# Minibinder variants against bacterial large ribosomal subunit protein uL6

Target, uL6: MSRIGKQPIPIPSGVEVKIGNDVVEVKGPKGALTTPVCSVLSYEVTDGKVVITRLDETRQTRAQHGLRRTLLANCIEGVSKGFSKTLEVVGVGYKVAVKGDVVDLSVGYSHPVLIDLPAGISAKAEGNKLTISGVDKELVGEVAAQMRRVRKPEPYKGKGIKYDNEQIRRKAGKSGGKK

Starting binder: SDEQFEALFRLMARHSFRLQGIITAAFARGDRSLVRRAAAAFDLLGEYHPELNEETFRELAGRIRAKIARETNPELRRLLEAIIAAAREFVREQ

Structure prediction before any mutation:
Amino acid sequence: MSRIGKQPIPIPSGVEVKIGNDVVEVKGPKGALTTPVCSVLSYEVTDGKVVITRLDETRQTRAQHGLRRTLLANCIEGVSKGFSKTLEVVGVGYKVAVKGDVVDLSVGYSHPVLIDLPAGISAKAEGNKLTISGVDKELVGEVAAQMRRVRKPEPYKGKGIKYDNEQIRRKAGKSGGKK
Amino acid sequence: SDEQFEALFRLMARHSFRLQGIITAAFARGDRSLVRRAAAAFDLLGEYHPELNEETFRELAGRIRAKIARETNPELRRLLEAIIAAAREFVREQ
Repeated sequence: MSRIGKQPIPIPSGVEVKIGNDVVEVKGPKGALTTPVCSVLSYEVTDGKVVITRLDETRQTRAQHGLRRTLLANCIEGVSKGFSKTLEVVGVGYKVAVKGDVVDLSVGYSHPVLIDLPAGISAKAEGNKLTISGVDKELVGEVAAQMRRVRKPEPYKGKGIKYDNEQIRRKAGKSGGKK
Repeated sequence: SDEQFEALFRLMARHSFRLQGIITAAFARGDRSLVRRAAAAFDLLGEYHPELNEETFRELAGRIRAKIARETNPELRRLLEAIIAAAREFVREQ
């Protein structure tokens, strides 16, 4: 059981944190997010940091503490630095394009797959790479996962849509592959 | 195991950010009632966050179903239903 919830969260320059009755508002150069106040936690902004403390020591409050601290820290990072995930479209004849808020995937189906980006998410295609960006870490991850699910990497040649740092598990075969 | 714990955390965090998105939009337009209803669901999800098993699932599902029965906002209702379905699937796979 880590003490993650007790660690202060630094507030970078350009980021404002306002603790309201219902929500914590987080504003920064890349946008604004809110996260709800939890009634069993106390929130304080002091010395350029946010400190979240438990009002009791029940198991439920400890679980809330860790989760809420993590989500608030993600809001702060998202509005300051932002989040991104890069995907790689692998395969002969496979391609990706972005037109406004629509991602166009040509990945072996008889038709292109068009995916609308939700509000707060942008995408950029450069060659065979697709970068999904936004202030909301989990939404960026979810949209990236949606793109990957269109054509998951196959285990023999690795064709499909993968994360840029993903190791494709291969089935046993001729290229047991060391140098 | 550490892998099961990480999978549960990711599941709960995914649904927490969707609730947060509803809250952010509702707050921006001044819909205080929706902010509070979504925040209450957020609280429930966080209470069960590293310990979702058959027993805690039954308790969680019962409390979320009670919220679904009274919920008038279709986006929040759909998300609450998705949360129960995802939690059930997680427990069954353990």

Nothing here is measured in a lab: the structures and the effect of each swap are all computed predictions.

1. The first candidate swaps F to L at position 27, in the binder's first helix, where F27 rests against target V23, E25 and T34. It is a far poorer predicted binder, so the starting design remains the parent. The model cannot place it on the target with confidence, which suggests that leucine is too small to replace the broad ring.

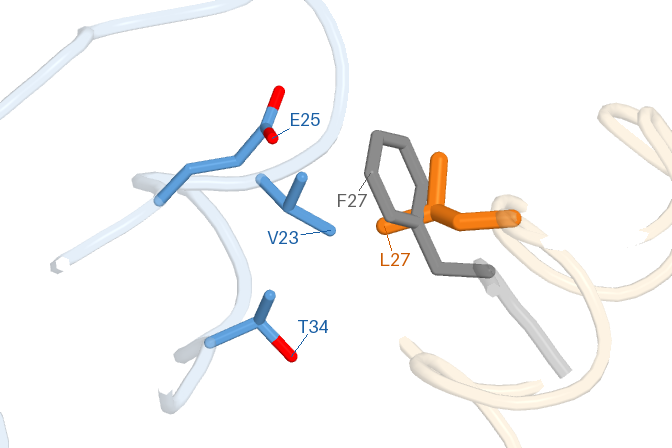
F to L at position 27 beside target V23, E25 and T34, with the old side chain gray, the new one orange and target residues blue. Only one of the repeated predictions is pictured each time, with dashes for its possible hydrogen bonds; a bond that most other predictions lack is treated as absent in the text.

2. This candidate swaps L to K at position 44, in the binder's second helix, where L44 has no steady contact with the target. By the model it is far less likely to bind, and the parent stands. No reliable bound structure emerges. Target contacts do not explain this, though a charge here may disturb the binder's own packing.

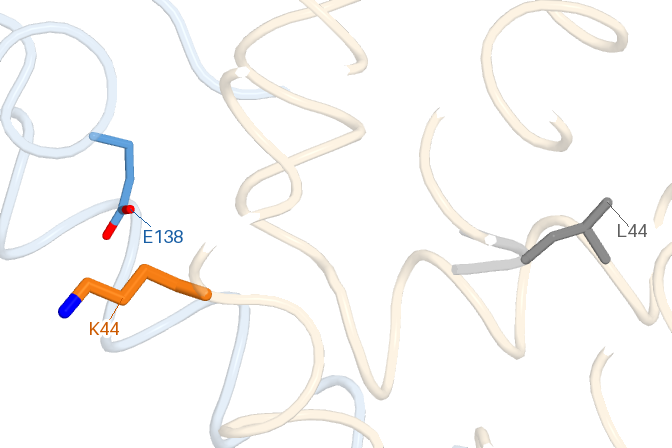
L to K at position 44, with the variant laid onto the parent's pose and target E138 drawn.

3. A to D at position 39 replaces a small second-helix residue that just grazes target P36. The result is a far poorer predicted binder, and A39 stays. The model finds no convincing way to dock it, possibly because aspartate brings bulk and charge to a tight spot beside the nonpolar proline ring.

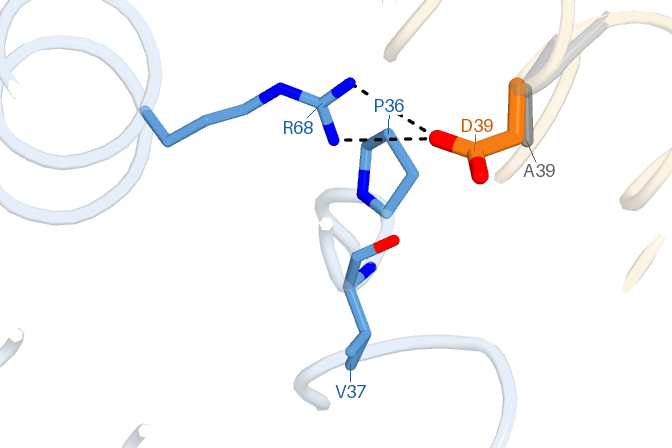
A to D at position 39, near target P36, V37 and R68.

4. The swap is A to L at position 13, in the first helix, where the alanine makes no consistent target contact. This candidate is a better predicted binder and becomes the parent. L13 reaches L67, T70 and L71 on a target helix, probably covering a largely nonpolar surface that alanine is too short to touch.

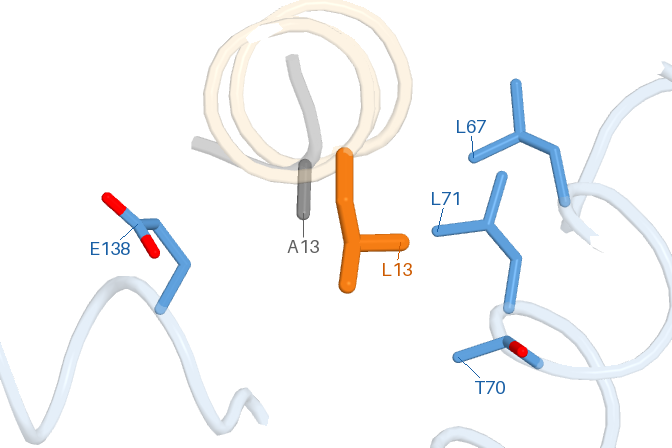
A to L at position 13, with target L67, T70, L71 and E138.

5. V to E at position 35 changes a second-helix residue that brushes target D22 and V23. The model rates the candidate less likely to bind, so V35 is kept. E35 makes the same faint contacts. One plausible cost is its negative charge near target D22.

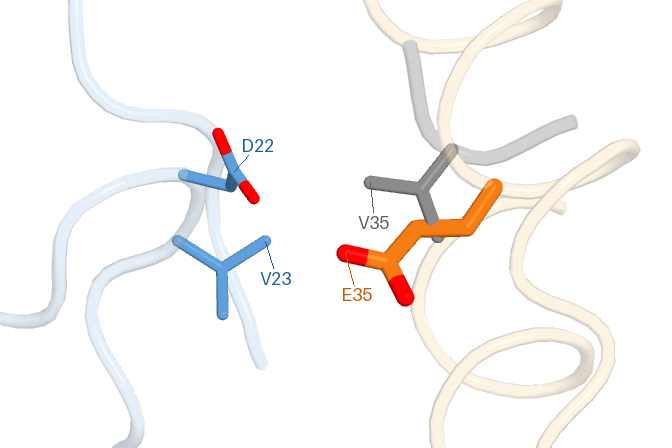
V to E at position 35, beside target D22 and V23.

6. This candidate swaps T to N at position 24, where the first-helix threonine hydrogen-bonds to the backbone and side chain of T34 on a target strand. It is a poorer predicted binder and is set aside. N24 keeps both bonds, and binder M12 and H49 gain contact with target A63 and Q60, respectively. However, binder L13 loses target T70 and L71, and binder S16 also loses L71. That loosened packing may be the cause.

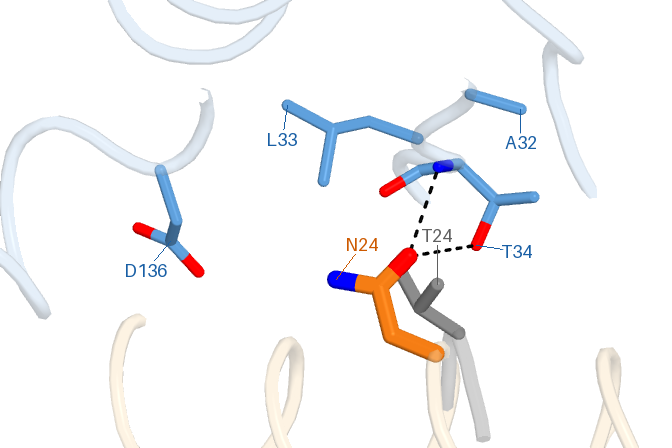
T to N at position 24, with target A32, L33, T34 and D136.

7. F to Y at position 17 adds a hydroxyl to a first-helix ring that lies against target L71, N74 and E138. By the model, binding is about as likely as before, and the parent is unchanged. Y17 still touches L71 and E138 and now hydrogen-bonds to N74, a bond that may only repay the cost of taking the hydroxyl out of water.

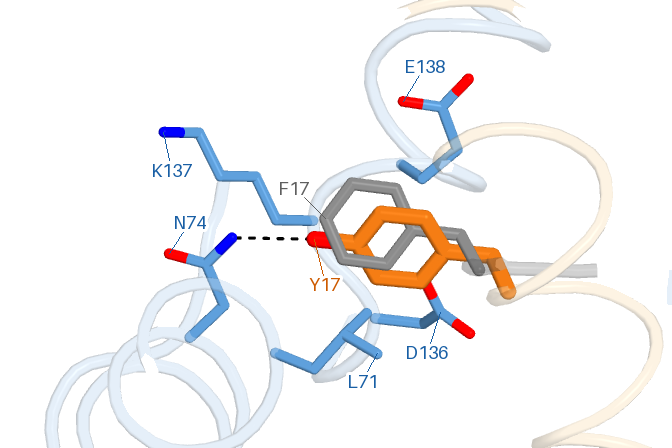
F to Y at position 17, among target L71, N74 and E138.

8. The swap is R to D at position 14, where the first-helix arginine lightly touches target E138. A poorer predicted binder results, and R14 stays. D14 puts a negative charge close to E138, so repulsion is the likely reason. Binder D43 also loses its backbone hydrogen bond with target Q64.

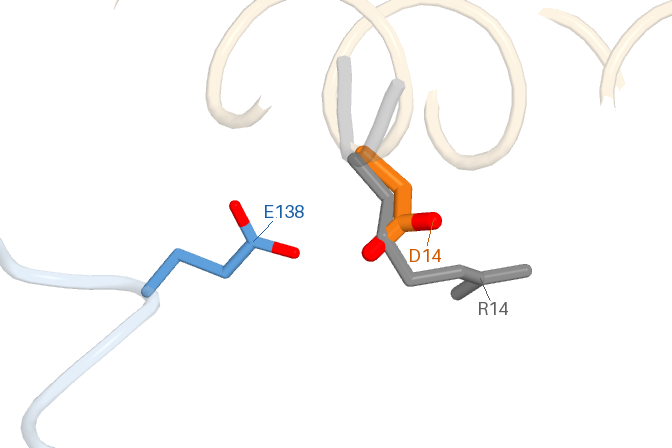
R to D at position 14, beside target E138.

9. F to I at position 42 replaces a second-helix residue that sits against target P36, R68 and L71 and has a backbone hydrogen bond with target Q64. The candidate is more likely to bind, by the model, and takes over as parent. I42 retains only the P36 and R68 contacts, so added contact cannot explain the gain. Perhaps the smaller side chain fits more easily between the two proteins.

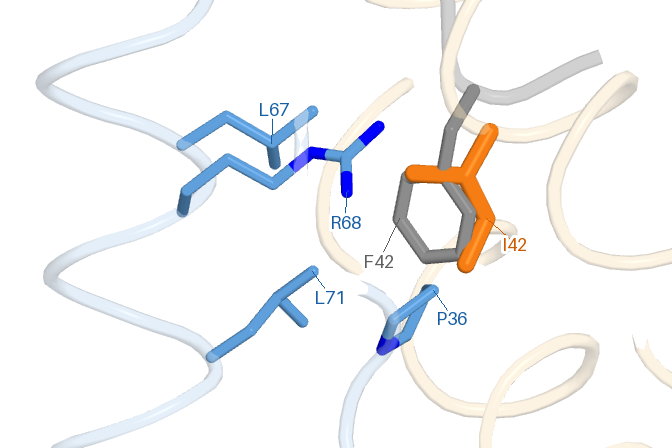
F to I at position 42, with target P36, L67, R68 and L71.

10. This candidate swaps R to Q at position 36, where the second-helix arginine forms a salt bridge with D22 in a target loop. Predicted binding is essentially unchanged, and the parent keeps R36. Q36 only skims D22, suggesting that the bridge contributes little, as is common for charge pairs exposed to water.

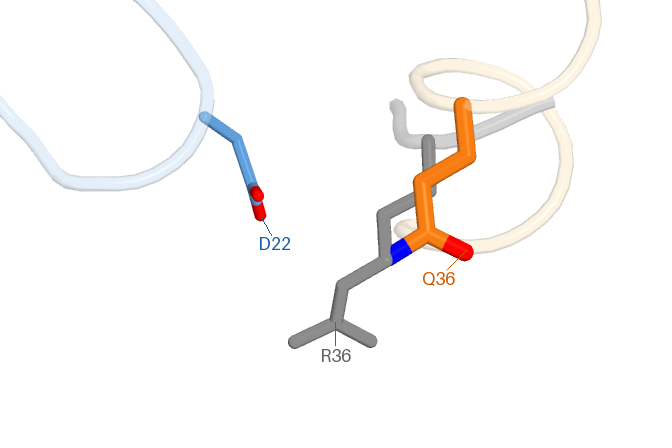
R to Q at position 36, beside target D22.

11. F to V at position 27 puts a branched side chain in place of the ring lying across target V23, E25 and T34. The model finds this candidate far less likely to bind, and F27 remains. As with leucine, there is no dependable placement on the target. Nonpolar character alone seems insufficient on these strands without the ring's reach and flat face.

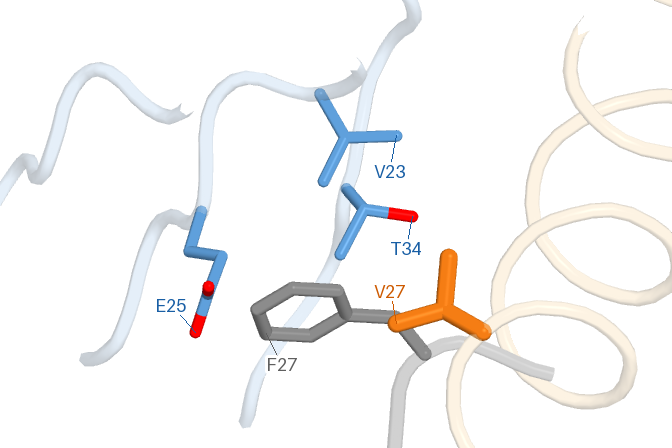
F to V at position 27, with target V23, E25 and T34.

12. The swap is F to M at position 17, where the ring in the current parent touches target L71 and N74. This is a far better predicted binder, and it becomes the parent. M17 lies against target N74, K137 and E138. Neighboring binder R18 gains packing and a salt bridge with E138, while binder T24 loses its bond to the side chain of target T34. Flexible methionine probably follows this surface better than either ring, letting R18 settle closer.

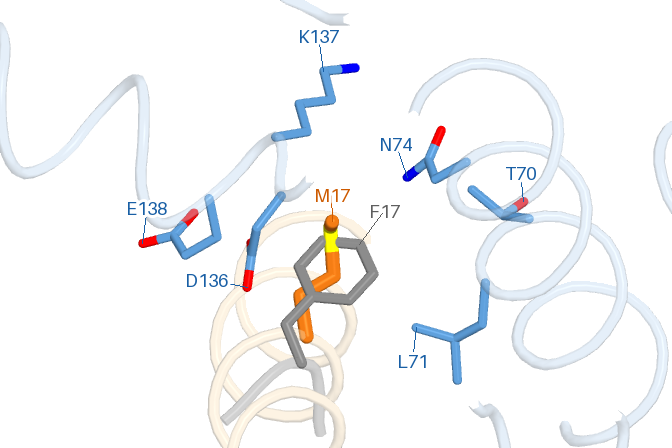
F to M at position 17, among target L71, N74, K137 and E138.

13. I to Y at position 42 changes a residue whose only target contact in this parent is P36. The candidate comes out a far poorer predicted binder, so I42 is retained. Y42 touches target P36, R68 and L71 and hydrogen-bonds to target T35. Meanwhile, binder M17 shifts from target N74 to L71, and binder R18 loses its salt bridges to target E138 and E142. The bulky ring may make its own contacts at the first helix's expense.

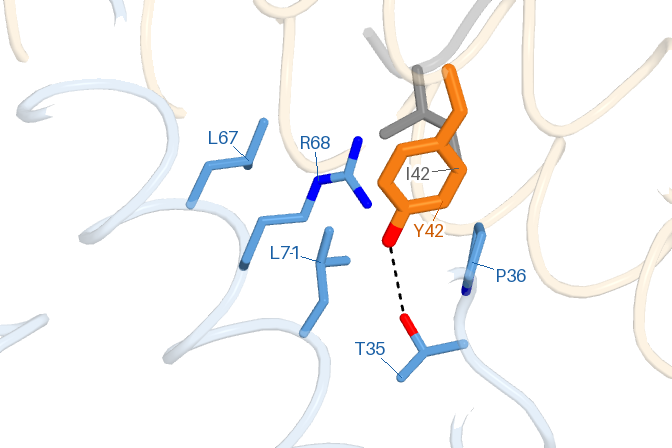
I to Y at position 42, with target T35, P36, R68 and L71.

14. This candidate swaps Q to R at position 20, where the first-helix glutamine rests on target T35 and hydrogen-bonds to it. Binding is less likely, by the model, and Q20 stays. R20 touches target T34, T35 and C75, bonds to the backbone of L71 and forms a salt bridge with D136, but lacks the T35 hydrogen bond. Binder T24 regains its bond to target T34, and binder R36 its bridge to target D22. Binder M17 trades target N74 and K137 for L71. That shift and the lost T35 bond may outweigh the additions.

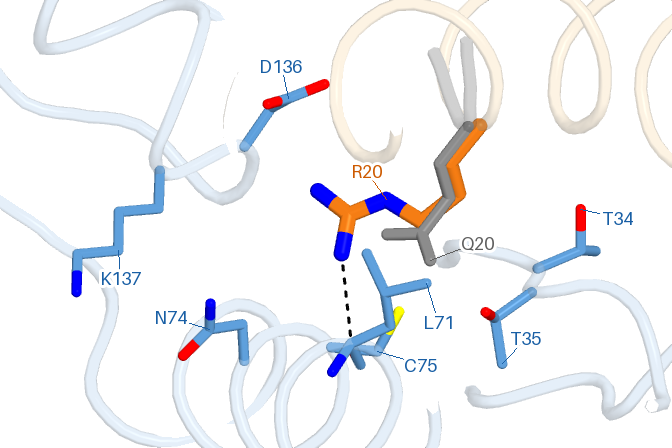
Q to R at position 20, with target T34, T35, L71, C75 and D136.

15. I to M at position 42 exchanges the branched side chain on target P36 for a longer, unbranched one. The candidate is about as good a predicted binder as the parent, which is kept. M42 touches target R68 and L71 as well as P36, and binder M17 also reaches L71. The site appears to accept either non-aromatic side chain, with no benefit from the extra contacts.

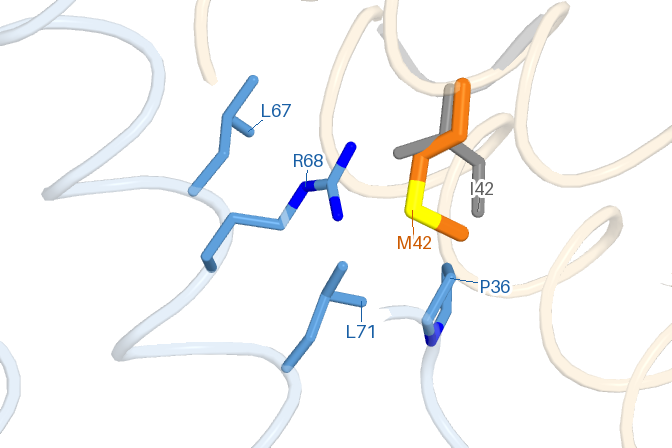
I to M at position 42, with target P36, L67, R68 and L71.

16. The swap is E to D at position 51, in a binder loop, where the glutamate forms a salt bridge with target R59. The model sees about the same likelihood of binding, and E51 stays. D51 preserves the bridge, and binder I42 picks up contact with target R68. The charge here seems to tolerate a shorter side chain.

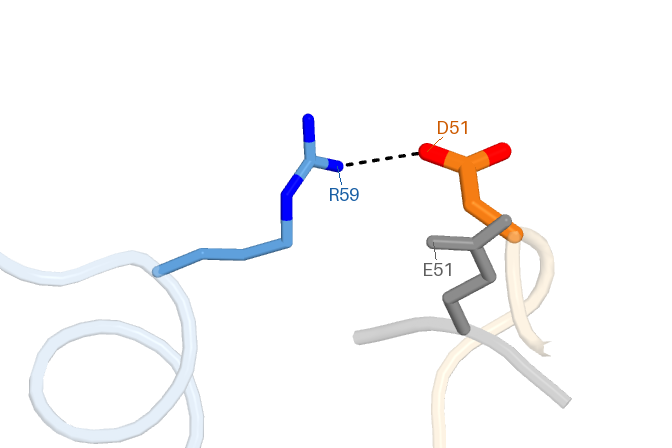
E to D at position 51 beside target R59, with the parent laid onto the new pose.

The best design overall is candidate 12, a far better predicted binder than the start. It carries A to L at position 13, F to M at position 17 and F to I at position 42, and its interface is modelled with confidence.

Final binder: SDEQFEALFRLMLRHSMRLQGIITAAFARGDRSLVRRAAAAIDLLGEYHPELNEETFRELAGRIRAKIARETNPELRRLLEAIIAAAREFVREQ

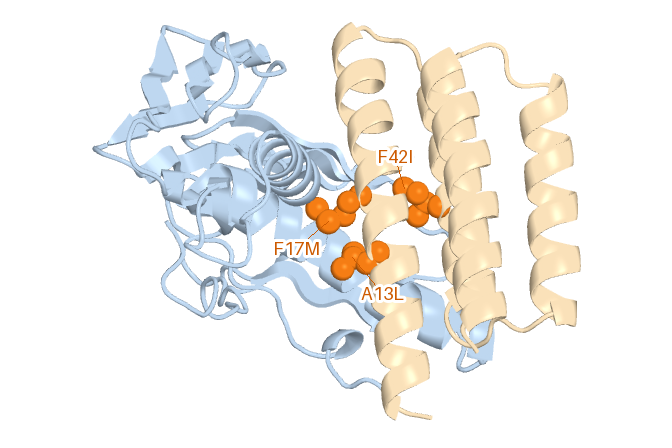
The whole final complex, with the target pale blue, the binder pale orange and the side chains that differ from the start as orange spheres.

Against this target, the predictions favor a first helix that offers leucine at position 13 to target L67, T70 and L71, flexible methionine at 17 to target N74, K137 and E138, and phenylalanine at 27 to target V23, E25 and T34. Between these, binder Q20 and T24 supply hydrogen bonds to the target strand and are preferred to arginine and asparagine, respectively. Binder R14 and R18 complement the acidic target E138 and E142. On the second helix, the predictions favor small alanine at 39 and a nonpolar, non-aromatic residue at 42, both against target P36. Positions 36 and 51 tolerate the swaps tried.

The predictions argue against smaller aliphatic residues at binder position 27, aromatic rings at 42, acidic residues at 14, 35 or 39, and lysine at 44. They also caution against a larger side chain that adds local contacts while disturbing the rest of the interface.